# Nanobody substitutions against UPF0102 protein TAGGR_1380

The target was the bacterial UPF0102 protein TAGGR_1380: MGRIDTGKEGEKLAIDYLLARGYKILEKNFRTNFGEIDIIAKHGKYIVIIEVKRRISENFGSPEIAVNQRKQEKLKKLALYYLCKLGKDYPVRFDVIAIKDKQIVHIENAFY

The starting nanobody, numbered sequentially along its chain, was: QVQLVESGGGLVQAGDSLRLSCAASGRTDSIYIMGWFRQAPGKERERVASINWEDGSTDYADSVKGRFTISRDNAKRTLYLQMNTLKPEDTAVYYCAALGYDFRRYWGQGTQVTVSS

A model of the two together, with the target as the first chain:
Amino acid sequence: MGRIDTGKEGEKLAIDYLLARGYKILEKNFRTNFGEIDIIAKHGKYIVIIEVKRRISENFGSPEIAVNQRKQEKLKKLALYYLCKLGKDYPVRFDVIAIKDKQIVHIENAFY
Amino acid sequence: QVQLVESGGGLVQAGDSLRLSCAASGRTDSIYIMGWFRQAPGKERERVASINWEDGSTDYADSVKGRFTISRDNAKRTLYLQMNTLKPEDTAVYYCAALGYDFRRYWGQGTQVTVSS
């Protein structure tokens, strides 16, 4: 049963979804010594930091889609680390892509 | 709300050293990371070195590793770039930059470094 709940298969589905909607993928699995960002993309003027939630066992809108405060703080510092390498200024947006059995829910501005 | 003032640029010969300074003022408690960028004519601005203001960890572009050293003086809120063994390809306008926890980037005015062969 080729479920799309593994890390890499879920991320591929998310990437295909984003490309179809005009996003440019900048990084996949951006790693540092203090954490990882699943996807970094560009859409319009924004750099978009995307957390992919896989193996959602309940309806979309459940607590499983939320990003807890500790993870939010980590993602913000990772985003700052990424931005400090760039020679241009970009506004940043934090999104969630939740996946259940090939269904995708894309939550723009999931947190600030 | 963060102001950056650079100094120390100039004309030098290949092999010389130069030290750049960047004084930060204003809401400096909001700074997450500071660094130096440079831009040669006709090229994009590139990162040279950065220092994380929280923990002091540093990062360098490959082209300057072993030759340049970034450092800070927390009491004076000043960032330094020691540039040793300068090469003509280091010729550029050097900019001090600060990135705040508010995701805003602040830039200095830039200082010219020219390395003659």

All structures and binding effects described here were computed, not measured.

## CDR2 and its surroundings

Round 1 tested N52->I in CDR2, where the asparagine had no steady target contact. Bearing this substitution, the binder was predicted to bind more strongly, and it became the baseline. I52 lay against target F34 and Y81, probably supplying a nonpolar partner for their rings, although binder E54 lost its salt bridge to target K77.

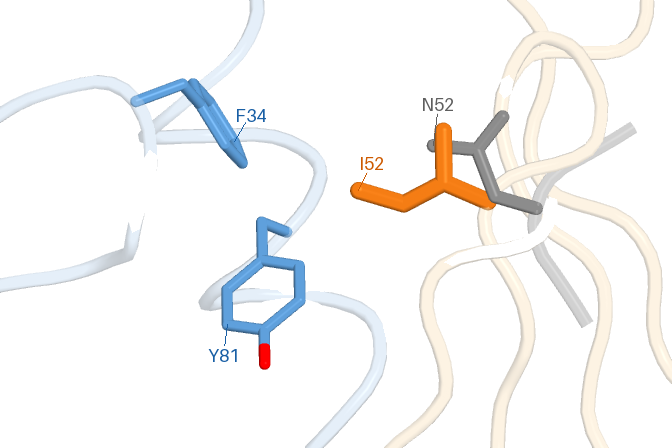
N52->I beside target F34 and Y81, with the old side chain gray, the new one orange and target residues blue. Here and below, any dashes link polar atoms that lie close in one sampled model; only those that persist from model to model count as bonds in the text.

Round 2 tried D59->W, replacing a CDR2 aspartate that formed a salt bridge with target K85. With this substitution, binding was expected to weaken sharply. W59 found no lasting contact, so a charge pair had apparently been surrendered for nothing.

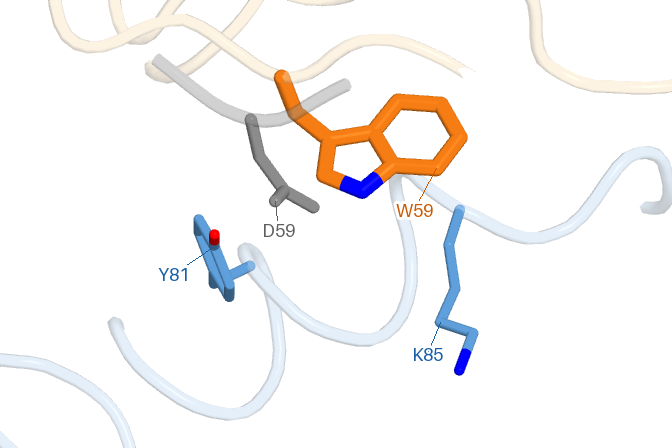
D59->W with target Y81 and K85.

Round 3 combined S50->L + G100->W + F103->Q + R105->Y. In CDR2, S50 grazed target C84. In CDR3, G100 grazed target L80, F103 nestled among target K76, A79, L80, L83, V92 and F94, and R105 bonded to target D89 and the nearby backbone. In terms of predicted binding, this was a long step backward. No reliable pose emerged, and no single substitution could be blamed.

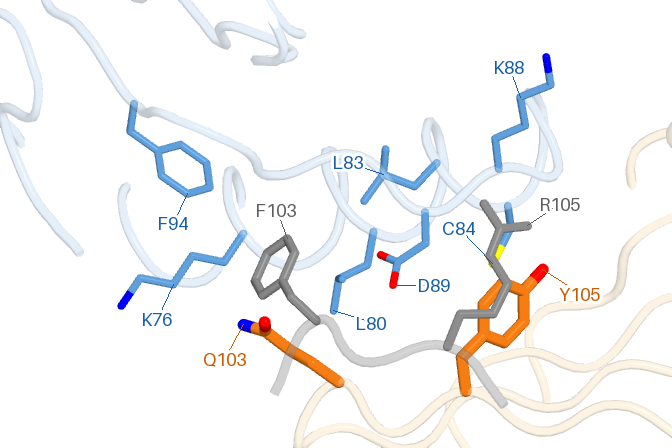
F103->Q + R105->Y with target residues including L80, L83, D89 and F94.

Round 4 made S50->V alone, at the serine that brushed target C84. The computed verdict for binding was impairment. V50 rested against C84, but binder R105 lost a hydrogen bond to the backbone of target K88. The larger, branched side chain may have shifted the fit.

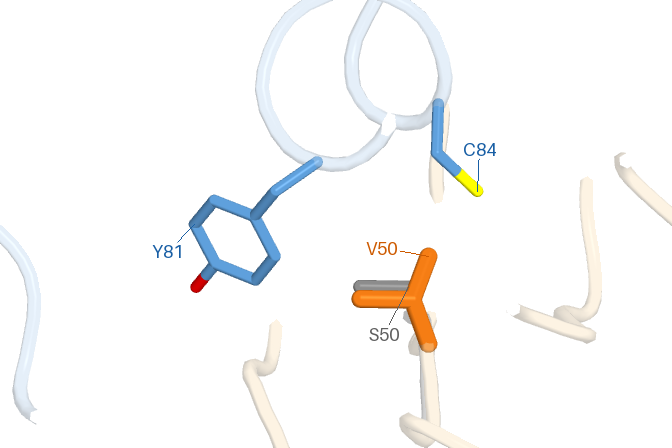
S50->V with target Y81 and C84.

## CDR1 and CDR3 along the target helix

Round 5 introduced Y32->W in CDR1, where the tyrosine leaned on target K77 and L80. Relative to the baseline, the modelled interaction was much weaker. W32 kept those partners and reached target F34, while binder E54 regained its salt bridge. The contacts did not explain the loss, though the larger ring may have fitted poorly.

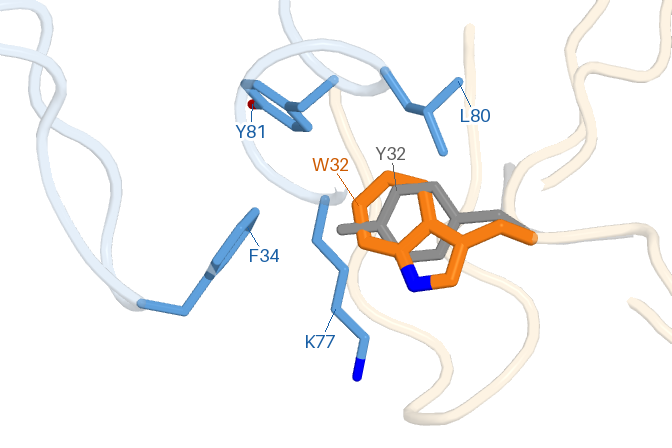
Y32->W with target F34, K77, L80 and Y81.

Round 6 tested L99->V, shortening a CDR3 leucine that touched target L80, L83 and C84. The mutant's predicted binding was diminished. V99 no longer reached L83, a plausible cost in this background.

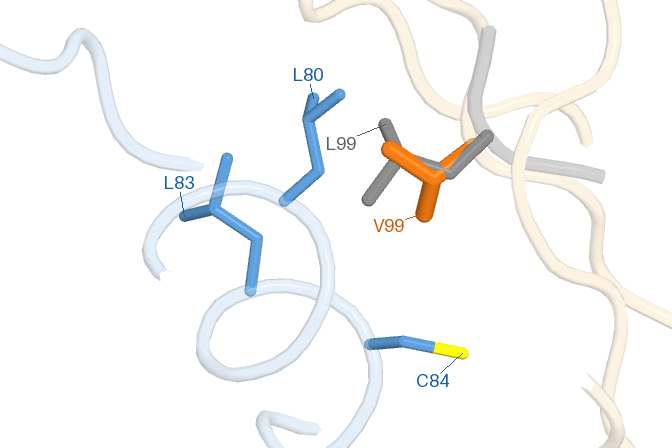
L99->V with target L80, L83 and C84.

Round 7 combined I33->L + L99->T + Y101->E + F103->G. Binder I33 met target Y81 and C84, Y101 skimmed target K77 and L80, and L99 and F103 covered the helix around target L80 and L83. Bearing these substitutions, the binder was predicted to bind far less strongly. It had no dependable pose, perhaps because so much nonpolar surface vanished at once.

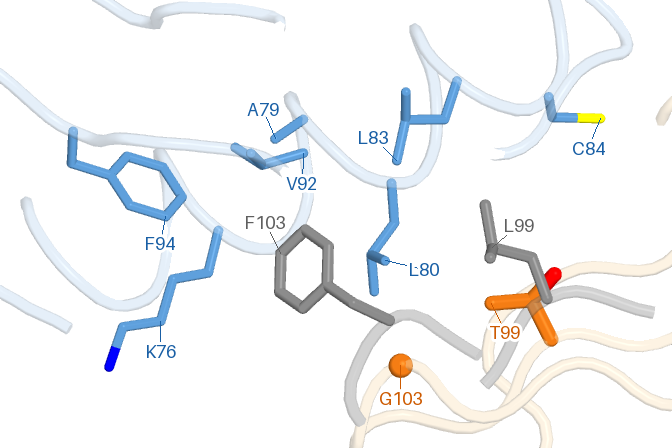
F103->G + L99->T with target residues including L80, L83, C84 and F94.

Round 8 tried Y32->L + I33->V + Y101->F + F103->L, altering binder residues that together spanned the target helix from K76 to C84. With this set, binding was expected to weaken greatly. The complex could not be placed with confidence, so keeping the side chains hydrophobic was evidently not enough.

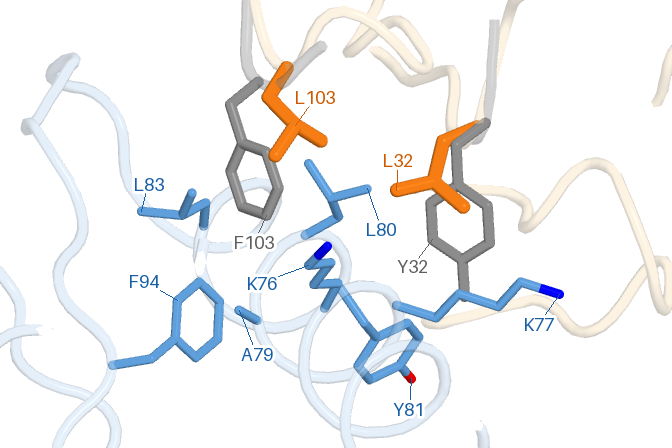
F103->L + Y32->L, laid onto the earlier design's pose, with target residues including K77, L80, L83 and F94.

Round 9 made Y32->F + I33->V + I52->L + F103->V. Binder Y32, I33 and F103 lined the target helix, and I52 touched target F34 and Y81. In terms of predicted binding, the set fell far behind the baseline, again without a trustworthy pose. Like the other combinations so far, it removed F103, making that loss a suspect without isolating it.

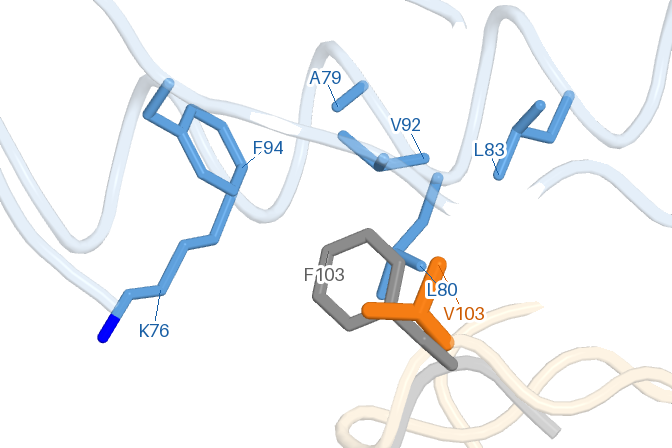
F103->V with target K76, A79, L80, L83, V92 and F94.

## The interface near target C84 and K77

Round 10 tested S50->G, removing the side chain that lightly touched target C84. The computed verdict was weaker binding. G50 made no steady contact, binder I33 and I52 slipped off target Y81, and binder Y32 left target K77. Since valine had also fared worse, serine may have been the size that kept its neighbours seated.

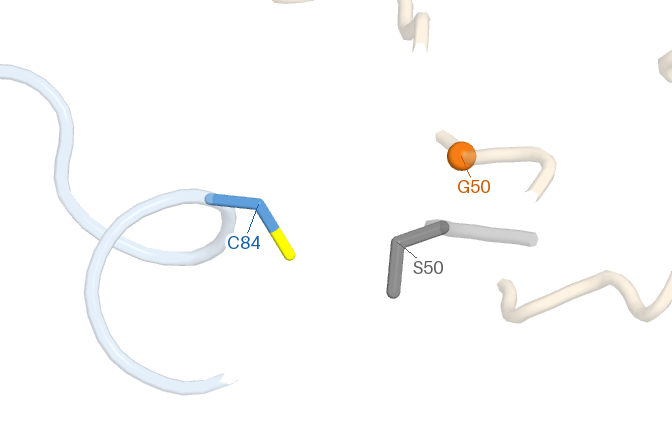
S50->G with target C84.

Round 11 tried Y32->I, at the tyrosine resting on target K77 and L80. Relative to the baseline, the predicted interaction was about as strong, and the substitution was not kept. I32 retained only L80, but binder Y101 settled against target K76 and L80, and binder F37 against target C84, possibly compensating.

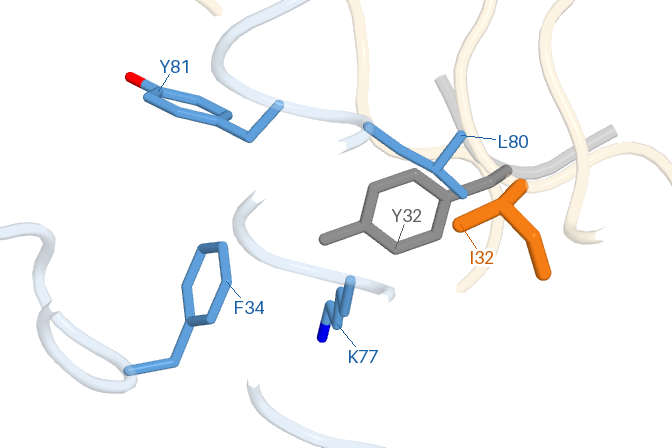
Y32->I with target F34, K77, L80 and Y81.

## The target loop around G87 and the adjoining helix

Round 12 introduced R105->M. The arginine formed a salt bridge with target D89 and hydrogen bonds to the backbone of target L83, L86 and K88. The mutant's predicted binding was enhanced, and it became the baseline. M105 lay against target G87, while binder E54 recovered its salt bridge to target K77. Polar groups must shed water to bind, so the arginine's bonds may have been worth less than a snug nonpolar contact.

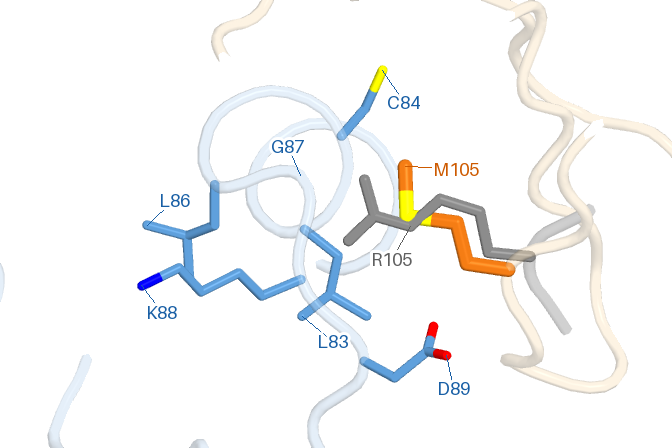
R105->M with target L83, C84, L86, G87, K88 and D89.

Round 13 combined Y32->F + D55->S + L99->V + G100->L. Binder Y32 touched target K77 and L80, D55 in CDR2 had no steady partner, L99 met target L80, L83 and C84, and G100 grazed L80. Bearing these substitutions, the binder was predicted to bind more strongly, and the whole set entered the baseline.

F32 added target Y81, and binder S57 gained a hydrogen bond to target N33. S55 remained unengaged, L100 only brushed L80, and V99 again fell short of L83. No substitution could be credited alone, but V99, unfavourable by itself earlier, was tolerated in this company.

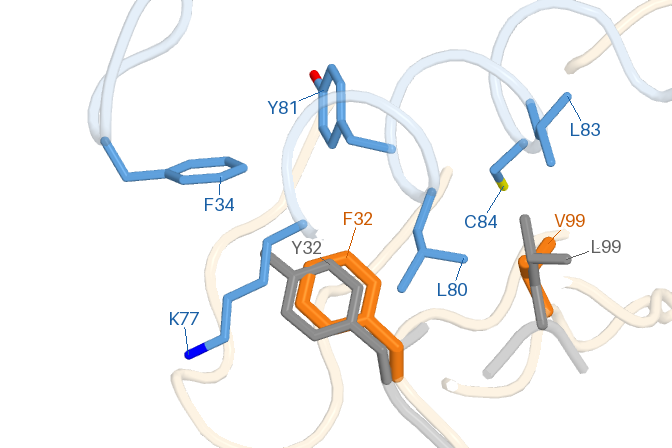
Y32->F + L99->V with target residues including K77, L80, Y81 and C84.

Round 14 tested M105->K, where the methionine now lay along target G87, K88 and D89. With lysine introduced, binding was expected to weaken sharply. K105 hydrogen-bonded to the backbone of target L83 and L86, but binder S57 and D59 lost their bonds to target N33 and Y81. Restoring a charge apparently cost more than it returned.

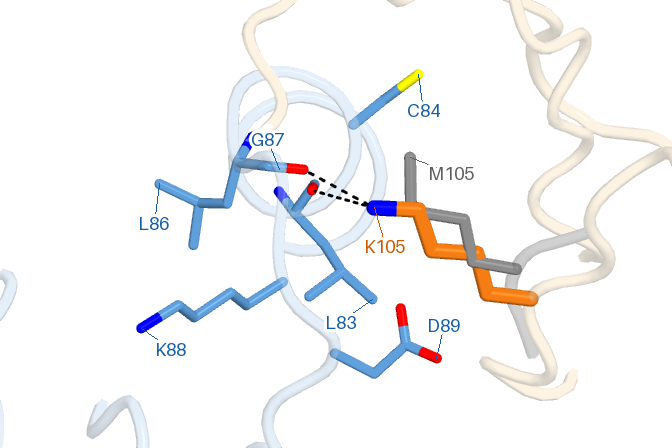
M105->K with target L83, C84, L86, G87, K88 and D89.

Round 15 tried M105->Q at the same site against the target loop. In terms of predicted binding, it was a large step backward. Q105 bonded to the backbone of target K88 and touched D89, but left G87. Glutamine is neutral and similar in size to methionine, which suggested that polarity, and not just charge, was the drawback.

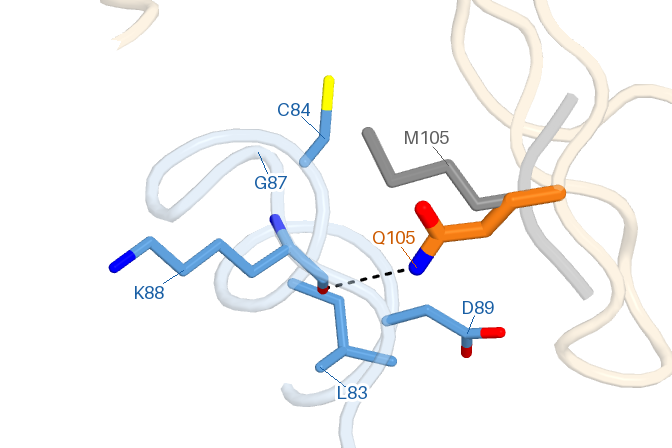
M105->Q with target L83, C84, G87, K88 and D89.

Round 16 combined F32->Y + E54->R + D102->N + M105->K. Binder F32 touched target K77, L80 and Y81, M105 covered the loop, and E54 and D102 had no steady partners. The computed verdict was severe impairment, with no credible pose. M105->K had already been costly alone, and extra positive charge may have suited this lysine-rich surface poorly.

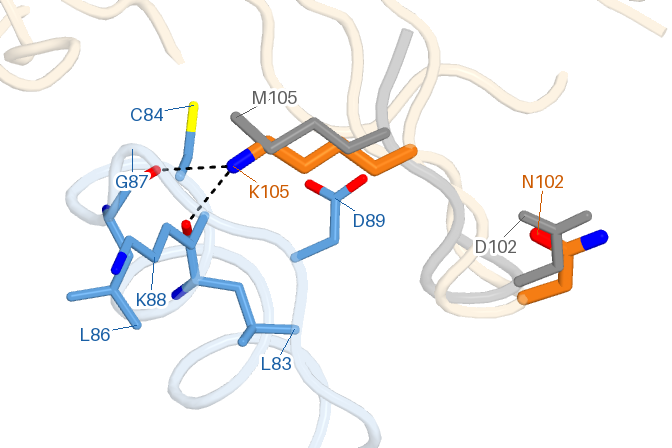
M105->K + D102->N with target residues including L86, G87, K88 and D89.

## CDR3 between the target helix and strand

Round 17 made F103->P, replacing the ring that touched target K76, A79, L80, V92 and F94. Relative to the baseline, the modelled interaction was far weaker. P103 held only L80, and binder F32 and M105 also lost contacts. The ring probably anchored CDR3, although proline may also have distorted the loop.

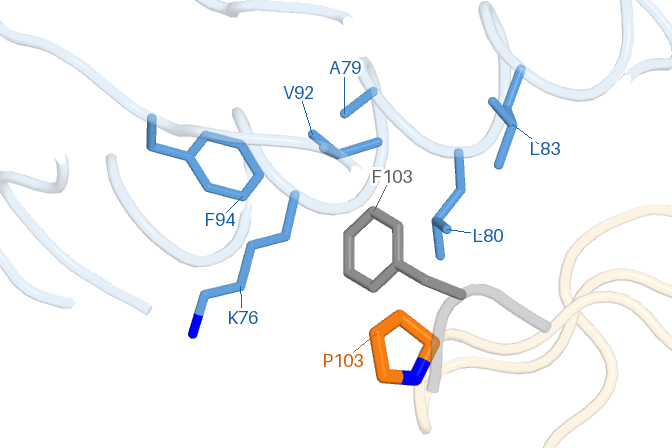
F103->P with target K76, A79, L80, L83, V92 and F94.

Round 18 tried S57->N + V99->W + L100->P + F103->I. Binder S57 bonded to target N33, V99 met target L80 and C84, L100 skimmed L80, and F103 bridged helix and strand. The mutant's predicted binding was greatly diminished. W99 reached target L83 and P100 still grazed L80, but N57 lost the hydrogen bond and I103 kept only target K76 and L80. Losing the strand contacts was one plausible cause among several.

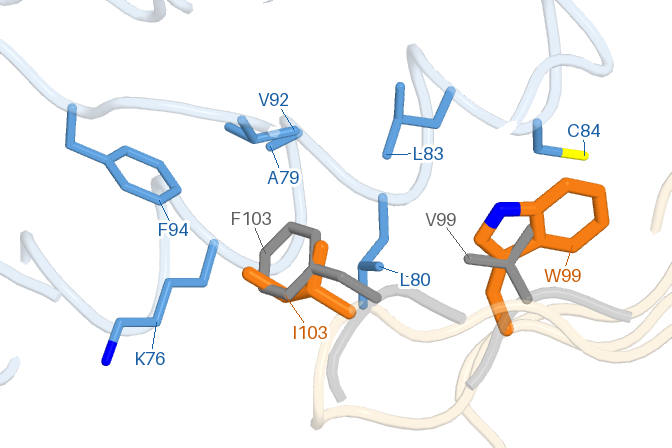
F103->I + V99->W with target residues including K76, L80, L83, V92 and F94.

## What the target wants from a binder

The best design came from round 13 and carried Y32->F + N52->I + D55->S + L99->V + G100->L + R105->M. It had a confidently modelled interface and was predicted to bind far better than the start.

Its sequence was: QVQLVESGGGLVQAGDSLRLSCAASGRTDSIFIMGWFRQAPGKERERVASIIWESGSTDYADSVKGRFTISRDNAKRTLYLQMNTLKPEDTAVYYCAAVLYDFRMYWGQGTQVTVSS

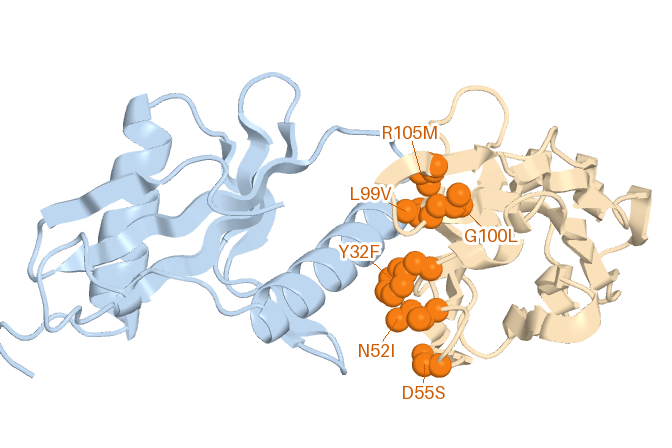
The whole final complex, with the target pale blue, the binder pale orange and side chains differing from the start as orange spheres.

The predictions favoured a largely nonpolar binder surface along the target helix. Binder F103 appeared central, reaching from target A79 and L80 to V92 and F94, and every variant lacking it fared far worse. Binder F32, I33 and V99 covered the helix around target L80, Y81 and C84, while I52 engaged target F34 and Y81. At the target's G87 loop, methionine was preferred at binder position 105, flanked by framework F37 and W107. Polar contacts worth retaining were binder S57 with target N33 and binder D59 with target Y81.

The predictions argued against tryptophan at binder positions 32 and 59, enlarging or removing the serine side chain at 50, shrinking F103, and polar or charged residues at 105. Extra contacts alone did not guarantee better predicted binding, and side chains seemed to do best when they fitted without unseating their neighbours.